The target was a bacterial polymerase nucleotidyl transferase domain-containing protein: MSIPATHILKIRPICAKYGVRSLAIFGSTARGEASSDSDVDMLVTFSRPVSFLTLVALERELTEMLGREVDLQTEAALSPYLRDRILKDRQVVYAA

The starting antibody Fv, with VH and VL each numbered sequentially, was: VH: QVQLVQSGAEVKKPGASVKVSCKASGYIITKYSLNWMRQAPGQGLEWMGWIQRYAIDITYADKFQGRVTFTLDTSISTAYMELSRLRSDDTAVYYCARNTGLEQLPPKYWGQGTLVTVSS VL: DVVMTQSPLSLPVTLGQPASISCRSSQSLLNSEGLNALHWYLQKPGQSPQLLIYLASLRASGVPDRFSGSGSGTDFTLKISRVEAEDVGVYYCMQNVQGTITFGQGTKLEIK

Structure prediction before any mutation:
């Protein structure tokens, strides 16, 4: 199951508020294999370094807006082994 | 969806070993840290240790150091906890539990638990 | 080791009444960024633990707003404003301030 276009539009003001450079969906949701109650895996980059509390706040706000649990991860935390697979299958939903 | 499905209940004698499996589905098992906990009957939760994401480090809680081993078989998306030289006070339900992508947050996804009974 | 002490250990409550559970740690759970690494789990009868509150005060997804967490440093409280039948179970506080985990002893909440 993919993210509806109406929800993608609602992502924009949240990303702008937190200084997000890019936000992408990956994993089972990006491949269309997720159930409607599955978590949404998201990969985020920022224009400037942010605190851990900012990451938590962003994750919570995205979860509330989507009505589905968001599992947020930063690009810096990706292992080189998994990076190419995740980037190949990702669905970008916001770019500043 | 994320699921952690553990192996079935086991009955063991003192001195034996037990190996509990935790099969992950809905994600790549090495991407997230995985904890092991146990809970003796009528008692509280006890942390046994974890494999950090990408298998970069394994930490065993001091109480279990030398008796417990965590392993991972990525080809079948399965983690294992093996506890050796079992004693009657090792009777407990054993749980695997996965962290999320923000590593400092607590474990969110738990297996259903595996009862291990150690009796003479 | 960080020792986590809960009180009370047994908490009988009348339906619709408030409940409060205390958790104290042997050392501060506040890290250098002001983050309280203190979390609450509920284990309903026959189930695995489920995350209720994290970082002292943040409700996990799907947790009703009658649950609230507060505190900082070494002294933390979980409150339920109106206890419902589905709230029965054992409540655990848990810390992971330096990566390793310890739990409180648990508080068994029952409807009297």
């Amino acid at each position: 199951m993919s993210i509806p276009a109406t929800h993608i539009l609602k992502i924009r003001p949240i990303c702008a508020k937190y200084g997000v450079r890019s936000l992408a969906i990956f994993g089972s949701t990006a491949r269309g294999e997720a159930s409607s109650d599955s978590d949404v895996d998201m990969l985020v980059t920022f224009s400037r370094p942010v605190s851990f509390l900012t990451l938590v706040a962003l994750e919570r706000e995205l979860t509330e807006m989507l009505g589905r649990e968001v599992d947020l991860q930063t690009e810096a935390a990706l292992s080189p082994y998994l990076r190419d697979r995740i980037l190949k299958d990702r669905q970008v939903v916001y770019a500043a | 969806q994320v699921q952690l499905v553990q192996s079935g209940a086991e009955v063991k004698k003192p001195g034996a070993s037990v190996k509990v499996s935790c099969k992950a589905s809905g994600y790549i098992i090495t991407k997230y840290s995985l904890n092991w906990m146990r809970q003796a009957p009528g008692q509280g939760l006890e942390w046994m240790g974890w494999i950090q994401r990408y298998a970069i480090d394994i930490t065993y809680a001091d109480k279990f150091q030398g008796r417990v081993t965590f392993t991972l078989d990525t080809s079948i998306s399965t983690a294992y906890m093996e506890l050796s030289r079992l004693r009657s006070d090792d009777t407990a339900v054993y749980y695997c539990a996965r962290n999320t992508g923000l590593e400092q947050l607590p474990p969110k996804y738990w297996g259903q638990g595996t009862l291990v009974t150690v009796s003479s | 080791d960080v020792v986590m002490t809960q009180s009370p250990l047994s908490l009988p409550v009348t339906l619709g009444q408030p409940a409060s559970i205390s958790c104290r740690s042997s050392q501060s759970l506040l890290n250098s960024e002001g983050l309280n690494a203190l979390h609450w789990y509920l284990q309903k009868p026959g189930q695995s633990p489920q995350l209720l509150i994290y970082l002292a005060s943040l409700r996990a997804s799907g947790v009703p707003d009658r649950f609230s967490g507060s505190g900082s440093g070494t002294d933390f409280t979980l409150k339920i404003s109106r206890v419902e039948a589905e709230d029965v179970g054992v409540y655990y506080c848990m810390q992971n301030v330096q990566g390793t985990i310890t739990f409180g002893q648990g508080t068994k909440l029952e409807i009297k």

All structures and outcomes here were computed rather than measured, so however plausible, they remain predictions.

## Round 1: VL L35T

Predicted binding was improved by VL L35T, which became the current lead. In CDR-L1, leucine had rested against the target's Phe52, whereas threonine met neighbouring Leu53. The smaller side chain may have let the interface resettle: VL Leu55 now reached Phe52, and VH Lys31 and Tyr32 engaged target Asp41, although VH Ile28 left target Arg85.

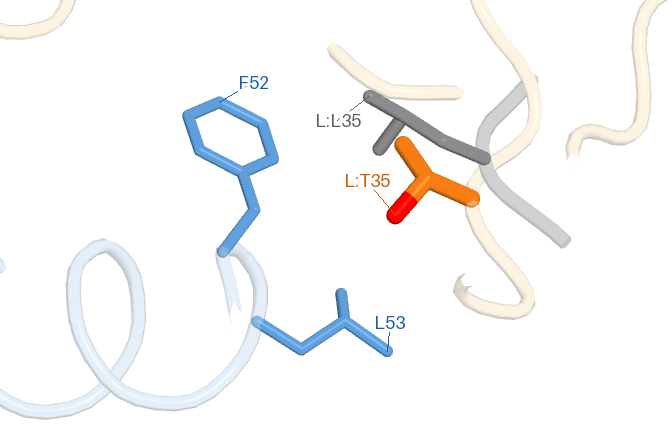
VL L35T is shown with the old side chain gray, the new one orange, and target Phe52 and Leu53 blue. Each close-up shows one of several predicted models, with close polar atoms joined by dashes; the text counts only contacts that most of the models share.

## Round 2: VH L102T

VH L102T was predicted to be strongly deleterious. This CDR-H3 leucine had lain against Leu55 and Val56 on a target helix, and with threonine the complex could not be modelled reliably. A short, polar side chain probably could not cover that hydrophobic patch.

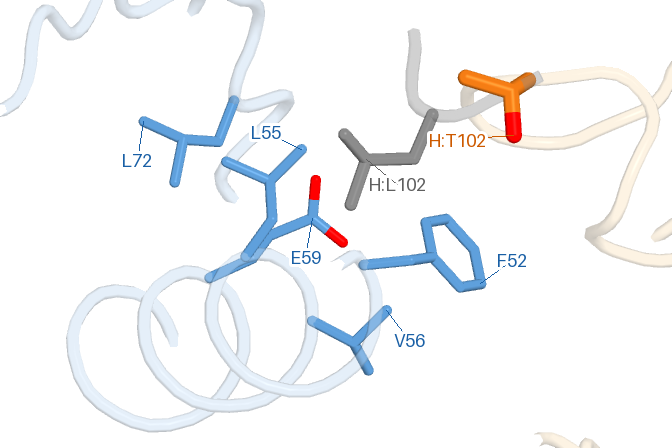
VH L102T is shown with target Leu55, Val56 and Leu72.

## Round 3: VH L105Y

Further along CDR-H3, VH L105Y reduced predicted binding. Tyrosine kept leucine's contact with target Phe52, reached Val56 and hydrogen-bonded to Glu59, but VL Tyr54 stopped packing against target Arg60. Accommodating the larger ring may have cost more than its new contacts returned.

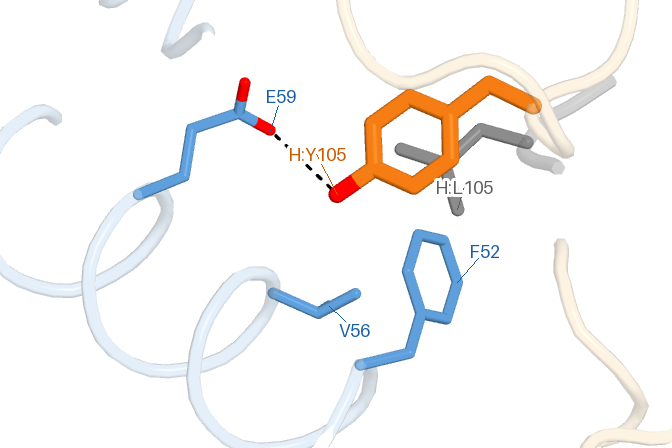
VH L105Y appears beside target Phe52, Val56 and Glu59.

## Round 4: VL E33V and T35V

Together, VL E33V and T35V left predicted binding essentially unchanged. Both CDR-L1 valines settled against target Phe52, which VL Glu33 had only grazed, while VL Leu55 lost its hold on that ring. The design seemingly traded one hydrophobic contact for others.

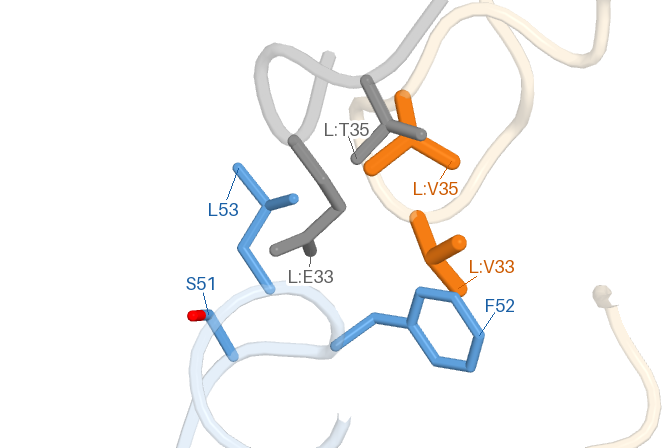
VL E33V and T35V are drawn with target Ser51, Phe52 and Leu53.

## Round 5: VH L102H and Q104Y

With VH L102H and Q104Y, predicted binding was greatly reduced. The leucine had covered target Leu55 and Val56, and the glutamine Phe52, but the variant gave no dependable structure. Round 2 made a polar replacement for the leucine the natural suspect, though the tyrosine could have contributed.

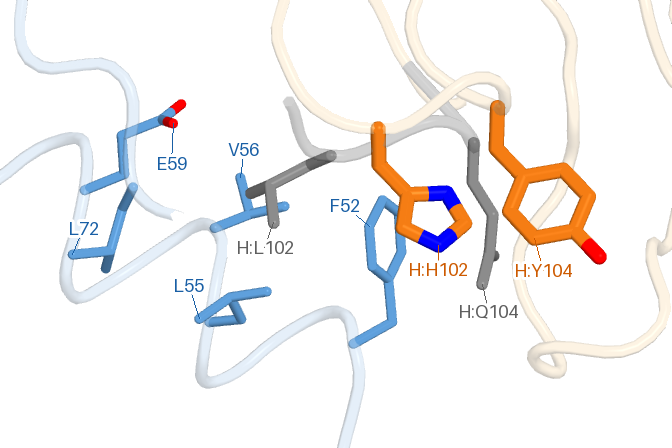
VH L102H and Q104Y appear with target Phe52, Leu55 and Val56.

## Round 6: VH Q104S

On its own, VH Q104S was predicted to be neutral. Serine touched target Phe52 as glutamine had, although VL Leu55 slipped off that ring. Glutamine's length and amide therefore appeared dispensable. The round 1 design remained the current lead.

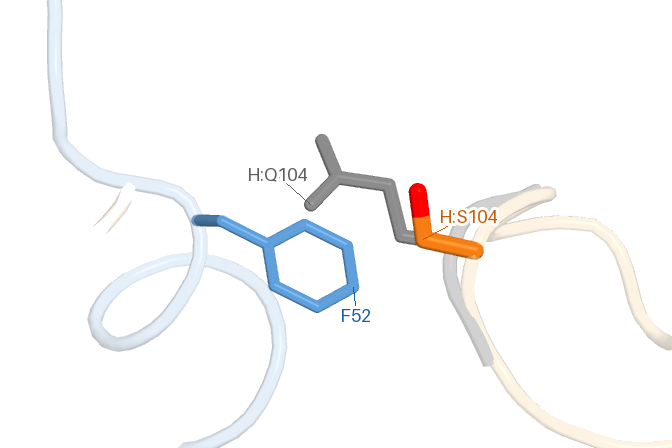
VH Q104S is shown beside target Phe52.

## Round 7: VH Y54K and VL L58R

Pairing VH Y54K with VL L58R reduced predicted binding. In CDR-H2, tyrosine had lain across target Leu78, Ser79 and Leu82; lysine left both leucines and hydrogen-bonded to the Ala76 backbone. In CDR-L2, arginine met target Val56 instead of Arg60, and VL Tyr54 lost Arg60 too. Poorer hydrophobic packing, repulsion between the arginines, or both could have been responsible.

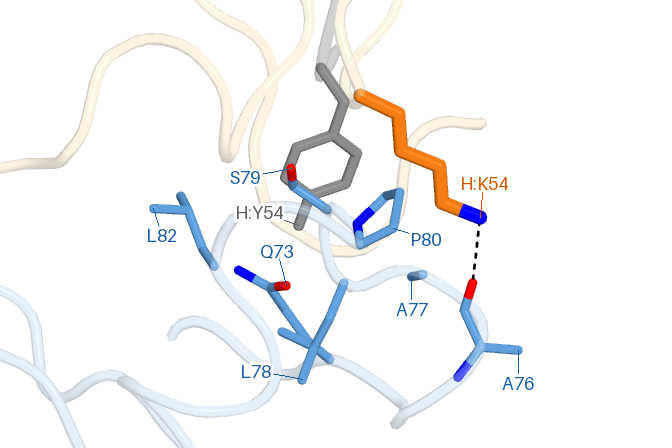
VH Y54K is drawn with target Ala76 through Pro80 and Leu82.

## Round 8: VH K31F

The substitution VH K31F was predicted to be beneficial and was carried forward. The CDR-H1 lysine had touched target Phe26 and formed a salt bridge with Asp41; phenylalanine instead nestled against Leu82 and Ile86. Covering these nonpolar side chains apparently outweighed losing both the bridge and a hydrogen bond from VH Tyr32 to target Asp71.

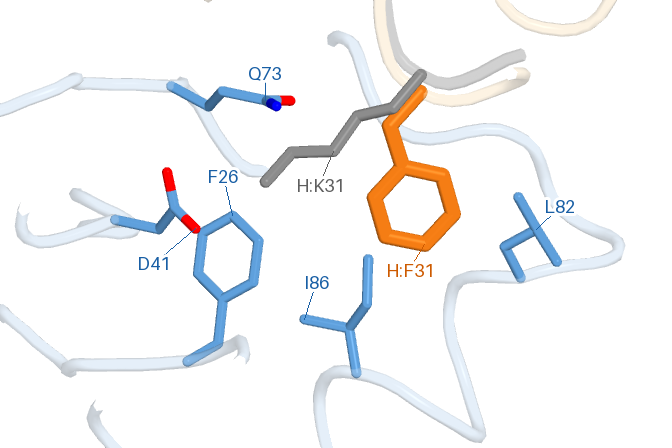
VH K31F appears among target Phe26, Asp41, Leu82 and Ile86.

## Round 9: VH G101D

Predicted binding was sharply reduced by VH G101D. The backbone of this CDR-H3 glycine had hydrogen-bonded to target Asp71, and the variant could not be placed with confidence. Aspartate probably brought both bulk and a like charge too close to that carboxylate.

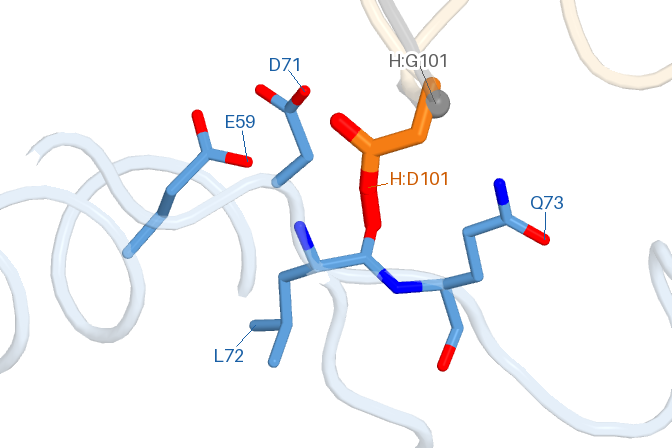
VH G101D is shown with target Glu59, Asp71, Leu72 and Gln73.

## Round 10: VL L58I

VL L58I was predicted to be deleterious. Isoleucine leaned on target Arg60 just as leucine had, and VH Gln1 even gained a hydrogen bond to target Ser38. The contacts did not explain this result.

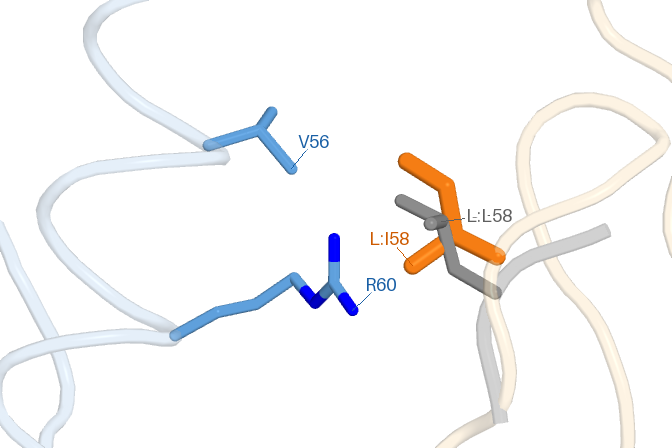
VL L58I appears beside target Val56 and Arg60.

## Round 11: VH Q104I and L105G

Combining VH Q104I and L105G greatly reduced predicted binding. Both original residues had rested on target Phe52, and no trustworthy arrangement emerged without them. Glycine may have removed packing and loosened CDR-H3, but its effect could not be separated from the isoleucine's.

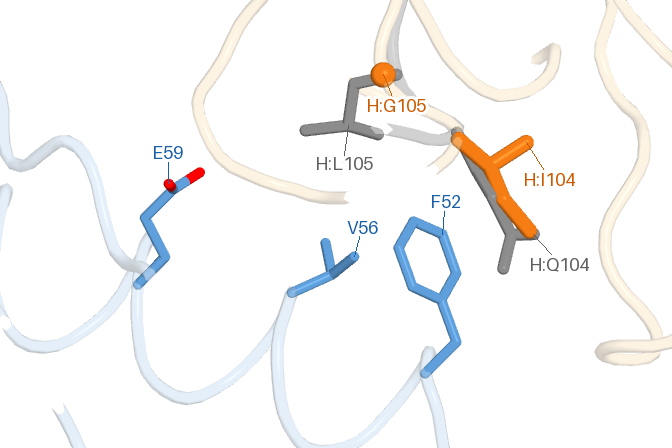
VH Q104I and L105G are drawn with target Phe52, Val56 and Glu59.

## Round 12: VL N96R

In CDR-L3, VL N96R left predicted binding about the same and was not kept. Neither asparagine nor arginine made lasting contact with the target, so the added charge presumably had little to act on.

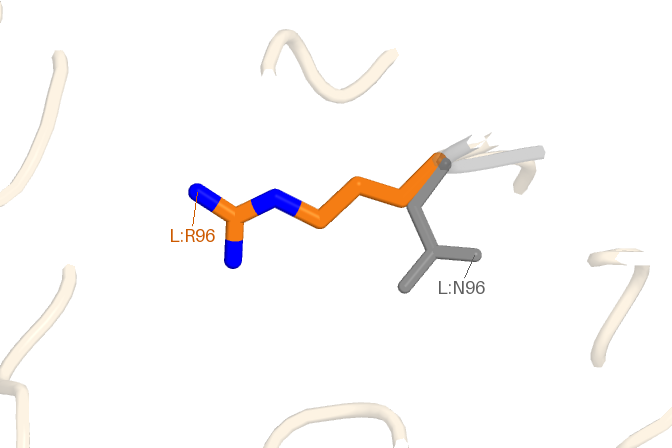
VL N96R is shown with no target residue near enough to draw.

## Round 13: VH F31V and VL A37M

VH F31V with VL A37M improved predicted binding, and both entered the current lead. Valine gave up phenylalanine's packing, only brushing target Gln73 and Ile86. In CDR-L1, methionine reached target Phe52 where alanine had made no steady contact, while VL Glu33 withdrew. A flexible, nonpolar side chain suits an aromatic ring, making methionine the likelier contributor, but neither substitution was tested alone.

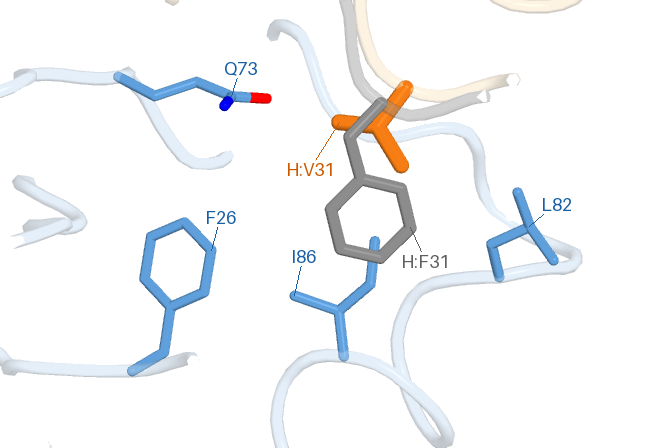
VH F31V appears with target Phe26, Gln73, Leu82 and Ile86.

## Round 14: VL S61Y

Next, VL S61Y was predicted to be beneficial and joined the current lead. The CDR-L2 serine had hydrogen-bonded to target Glu69. Tyrosine spread across target Thr63, Arg68 and Glu69 and hydrogen-bonded to the Gly67 backbone. Its ring probably helped by covering more of this surface while still offering a hydroxyl.

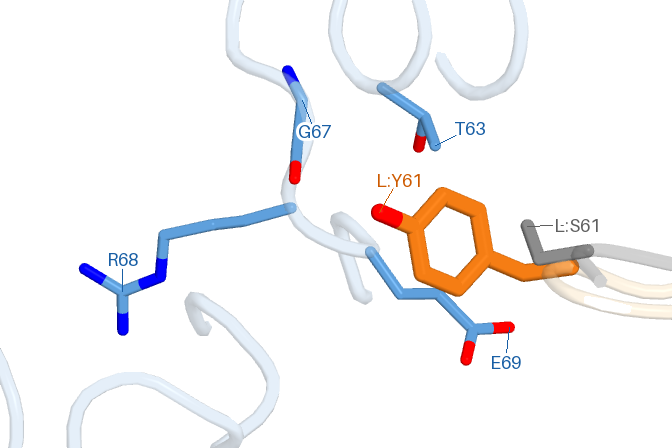
VL S61Y is shown with target Thr63, Gly67, Arg68 and Glu69.

## Round 15: VH T100N and VL L58Q

Predicted binding was reduced when VH T100N accompanied VL L58Q. In CDR-H3, asparagine merely skimmed target Asp71, like threonine before it. Glutamine kept leucine's contact with target Arg60 and added a hydrogen bond. That bond may not have repaid the cost of shedding water, though either substitution could have caused the decline.

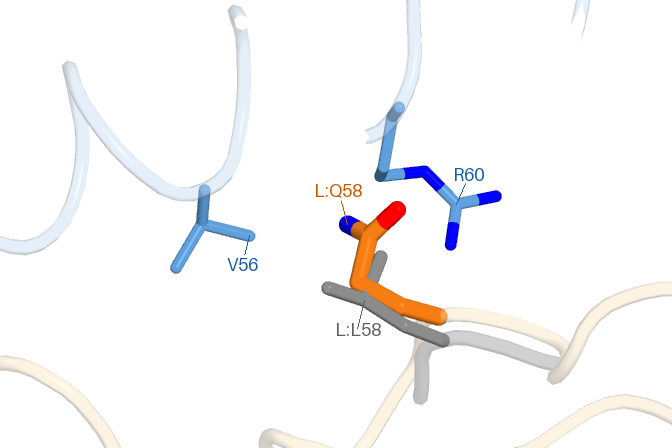
VL L58Q is drawn beside target Val56 and Arg60.

## Round 16: VL L58K

VL L58K was predicted to be neutral and was set aside. Lysine preserved the contact with target Arg60 and also touched Val56. Its long hydrocarbon stem may have stood in for leucine, suggesting that positive charge alone was no obstacle here.

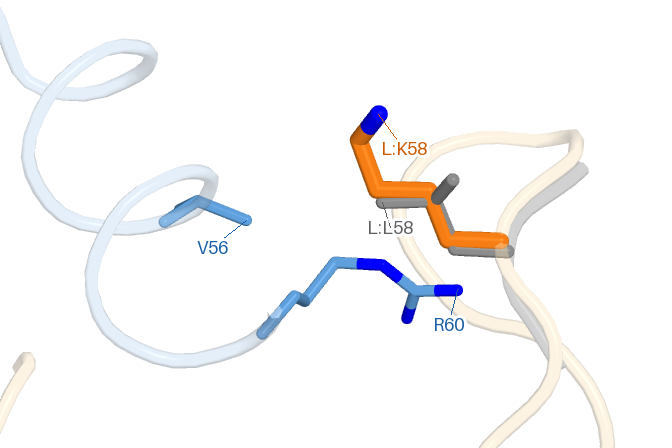
VL L58K appears with target Val56 and Arg60.

## Round 17: VH Q104N and K108L

The pair VH Q104N and K108L was predicted to be strongly deleterious. Asparagine still met target Phe52. However, the CDR-H3 lysine had formed salt bridges with target Asp39 and Glu69, and leucine scarcely reached Glu69. Since VH position 104 had tolerated serine, the lost charge pairing was the more probable cause.

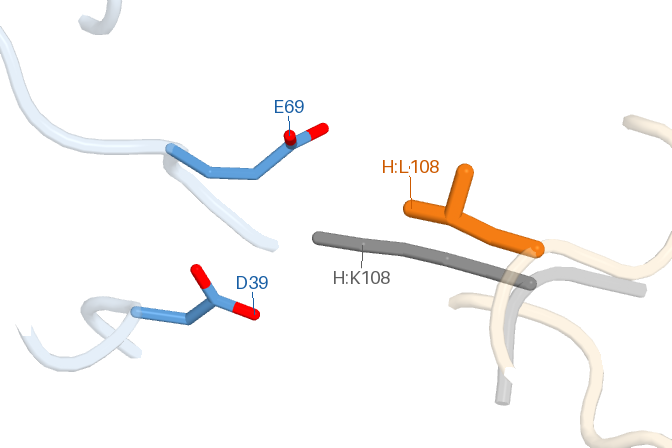
VH K108L is shown with target Asp39 and Glu69.

## Round 18: VH T100K

After VH T100K, predicted binding was effectively unchanged, and the current lead stood. Threonine had hardly touched target Asp71; lysine packed against it and formed salt bridges with Glu59 and Glu69. The price of desolvating those charges may have cancelled their attraction.

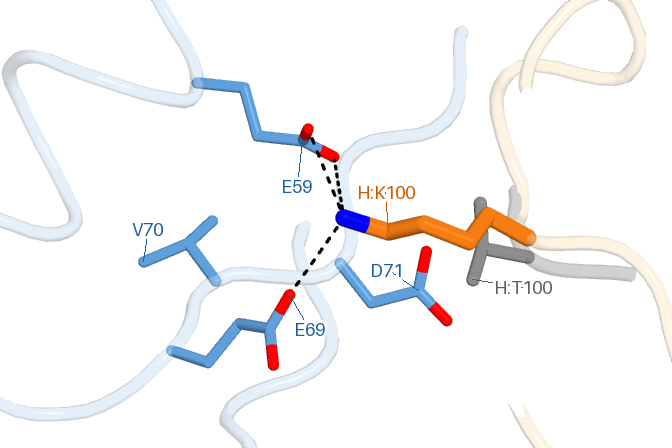
VH T100K appears among target Glu59, Glu69, Val70 and Asp71.

## The overall best design

The round 14 design ranked highest, with predicted binding greatly improved over the start. It carried VH K31V and VL L35T, A37M and S61Y: VH: QVQLVQSGAEVKKPGASVKVSCKASGYIITVYSLNWMRQAPGQGLEWMGWIQRYAIDITYADKFQGRVTFTLDTSISTAYMELSRLRSDDTAVYYCARNTGLEQLPPKYWGQGTLVTVSS VL: DVVMTQSPLSLPVTLGQPASISCRSSQSLLNSEGTNMLHWYLQKPGQSPQLLIYLASLRAYGVPDRFSGSGSGTDFTLKISRVEAEDVGVYYCMQNVQGTITFGQGTKLEIK

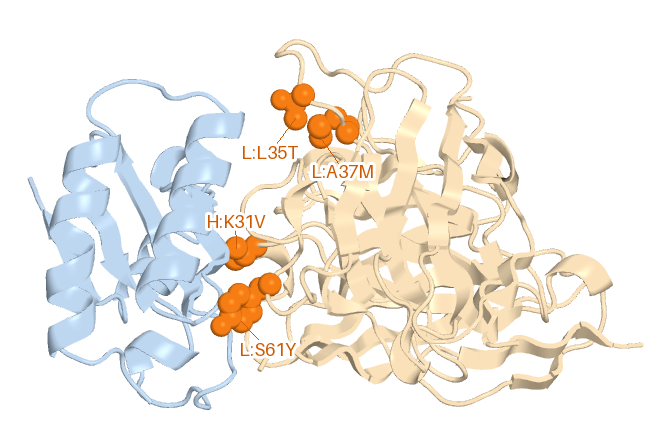
The whole final complex shows the target in pale blue, the binder in pale orange, and side chains that differ from the start as orange spheres.

So what did this target want? In CDR-H3, the predictions favored leucine at VH 102 against target Leu55, Val56 and Leu72, and leucine at VH 105 against Phe52. Facing the target's acidic residues, they favored glycine at VH 101 beside Asp71 and lysine at VH 108 for Asp39 and Glu69. VH Arg98, never varied, also paired with target Asp71, while VH Tyr54 covered target Leu78, Ser79 and Leu82.

In VL, the predictions favored a compact residue at 35 near target Leu53, probably methionine at 37 against Phe52, leucine or lysine at 58 against Arg60, and tyrosine at 61 along the target's Gly67 to Glu69 loop.

They argued against polar residues at VH 102, aspartate at VH 101, tyrosine at VH 105 and isoleucine at VL 58. Less certainly, they disfavored removing the side chain at VH 105 or the charge at VH 108. Extra hydrogen bonds and salt bridges did not by themselves ensure improved predicted binding; the gains came with better-fitting side chains around an intact CDR-H3.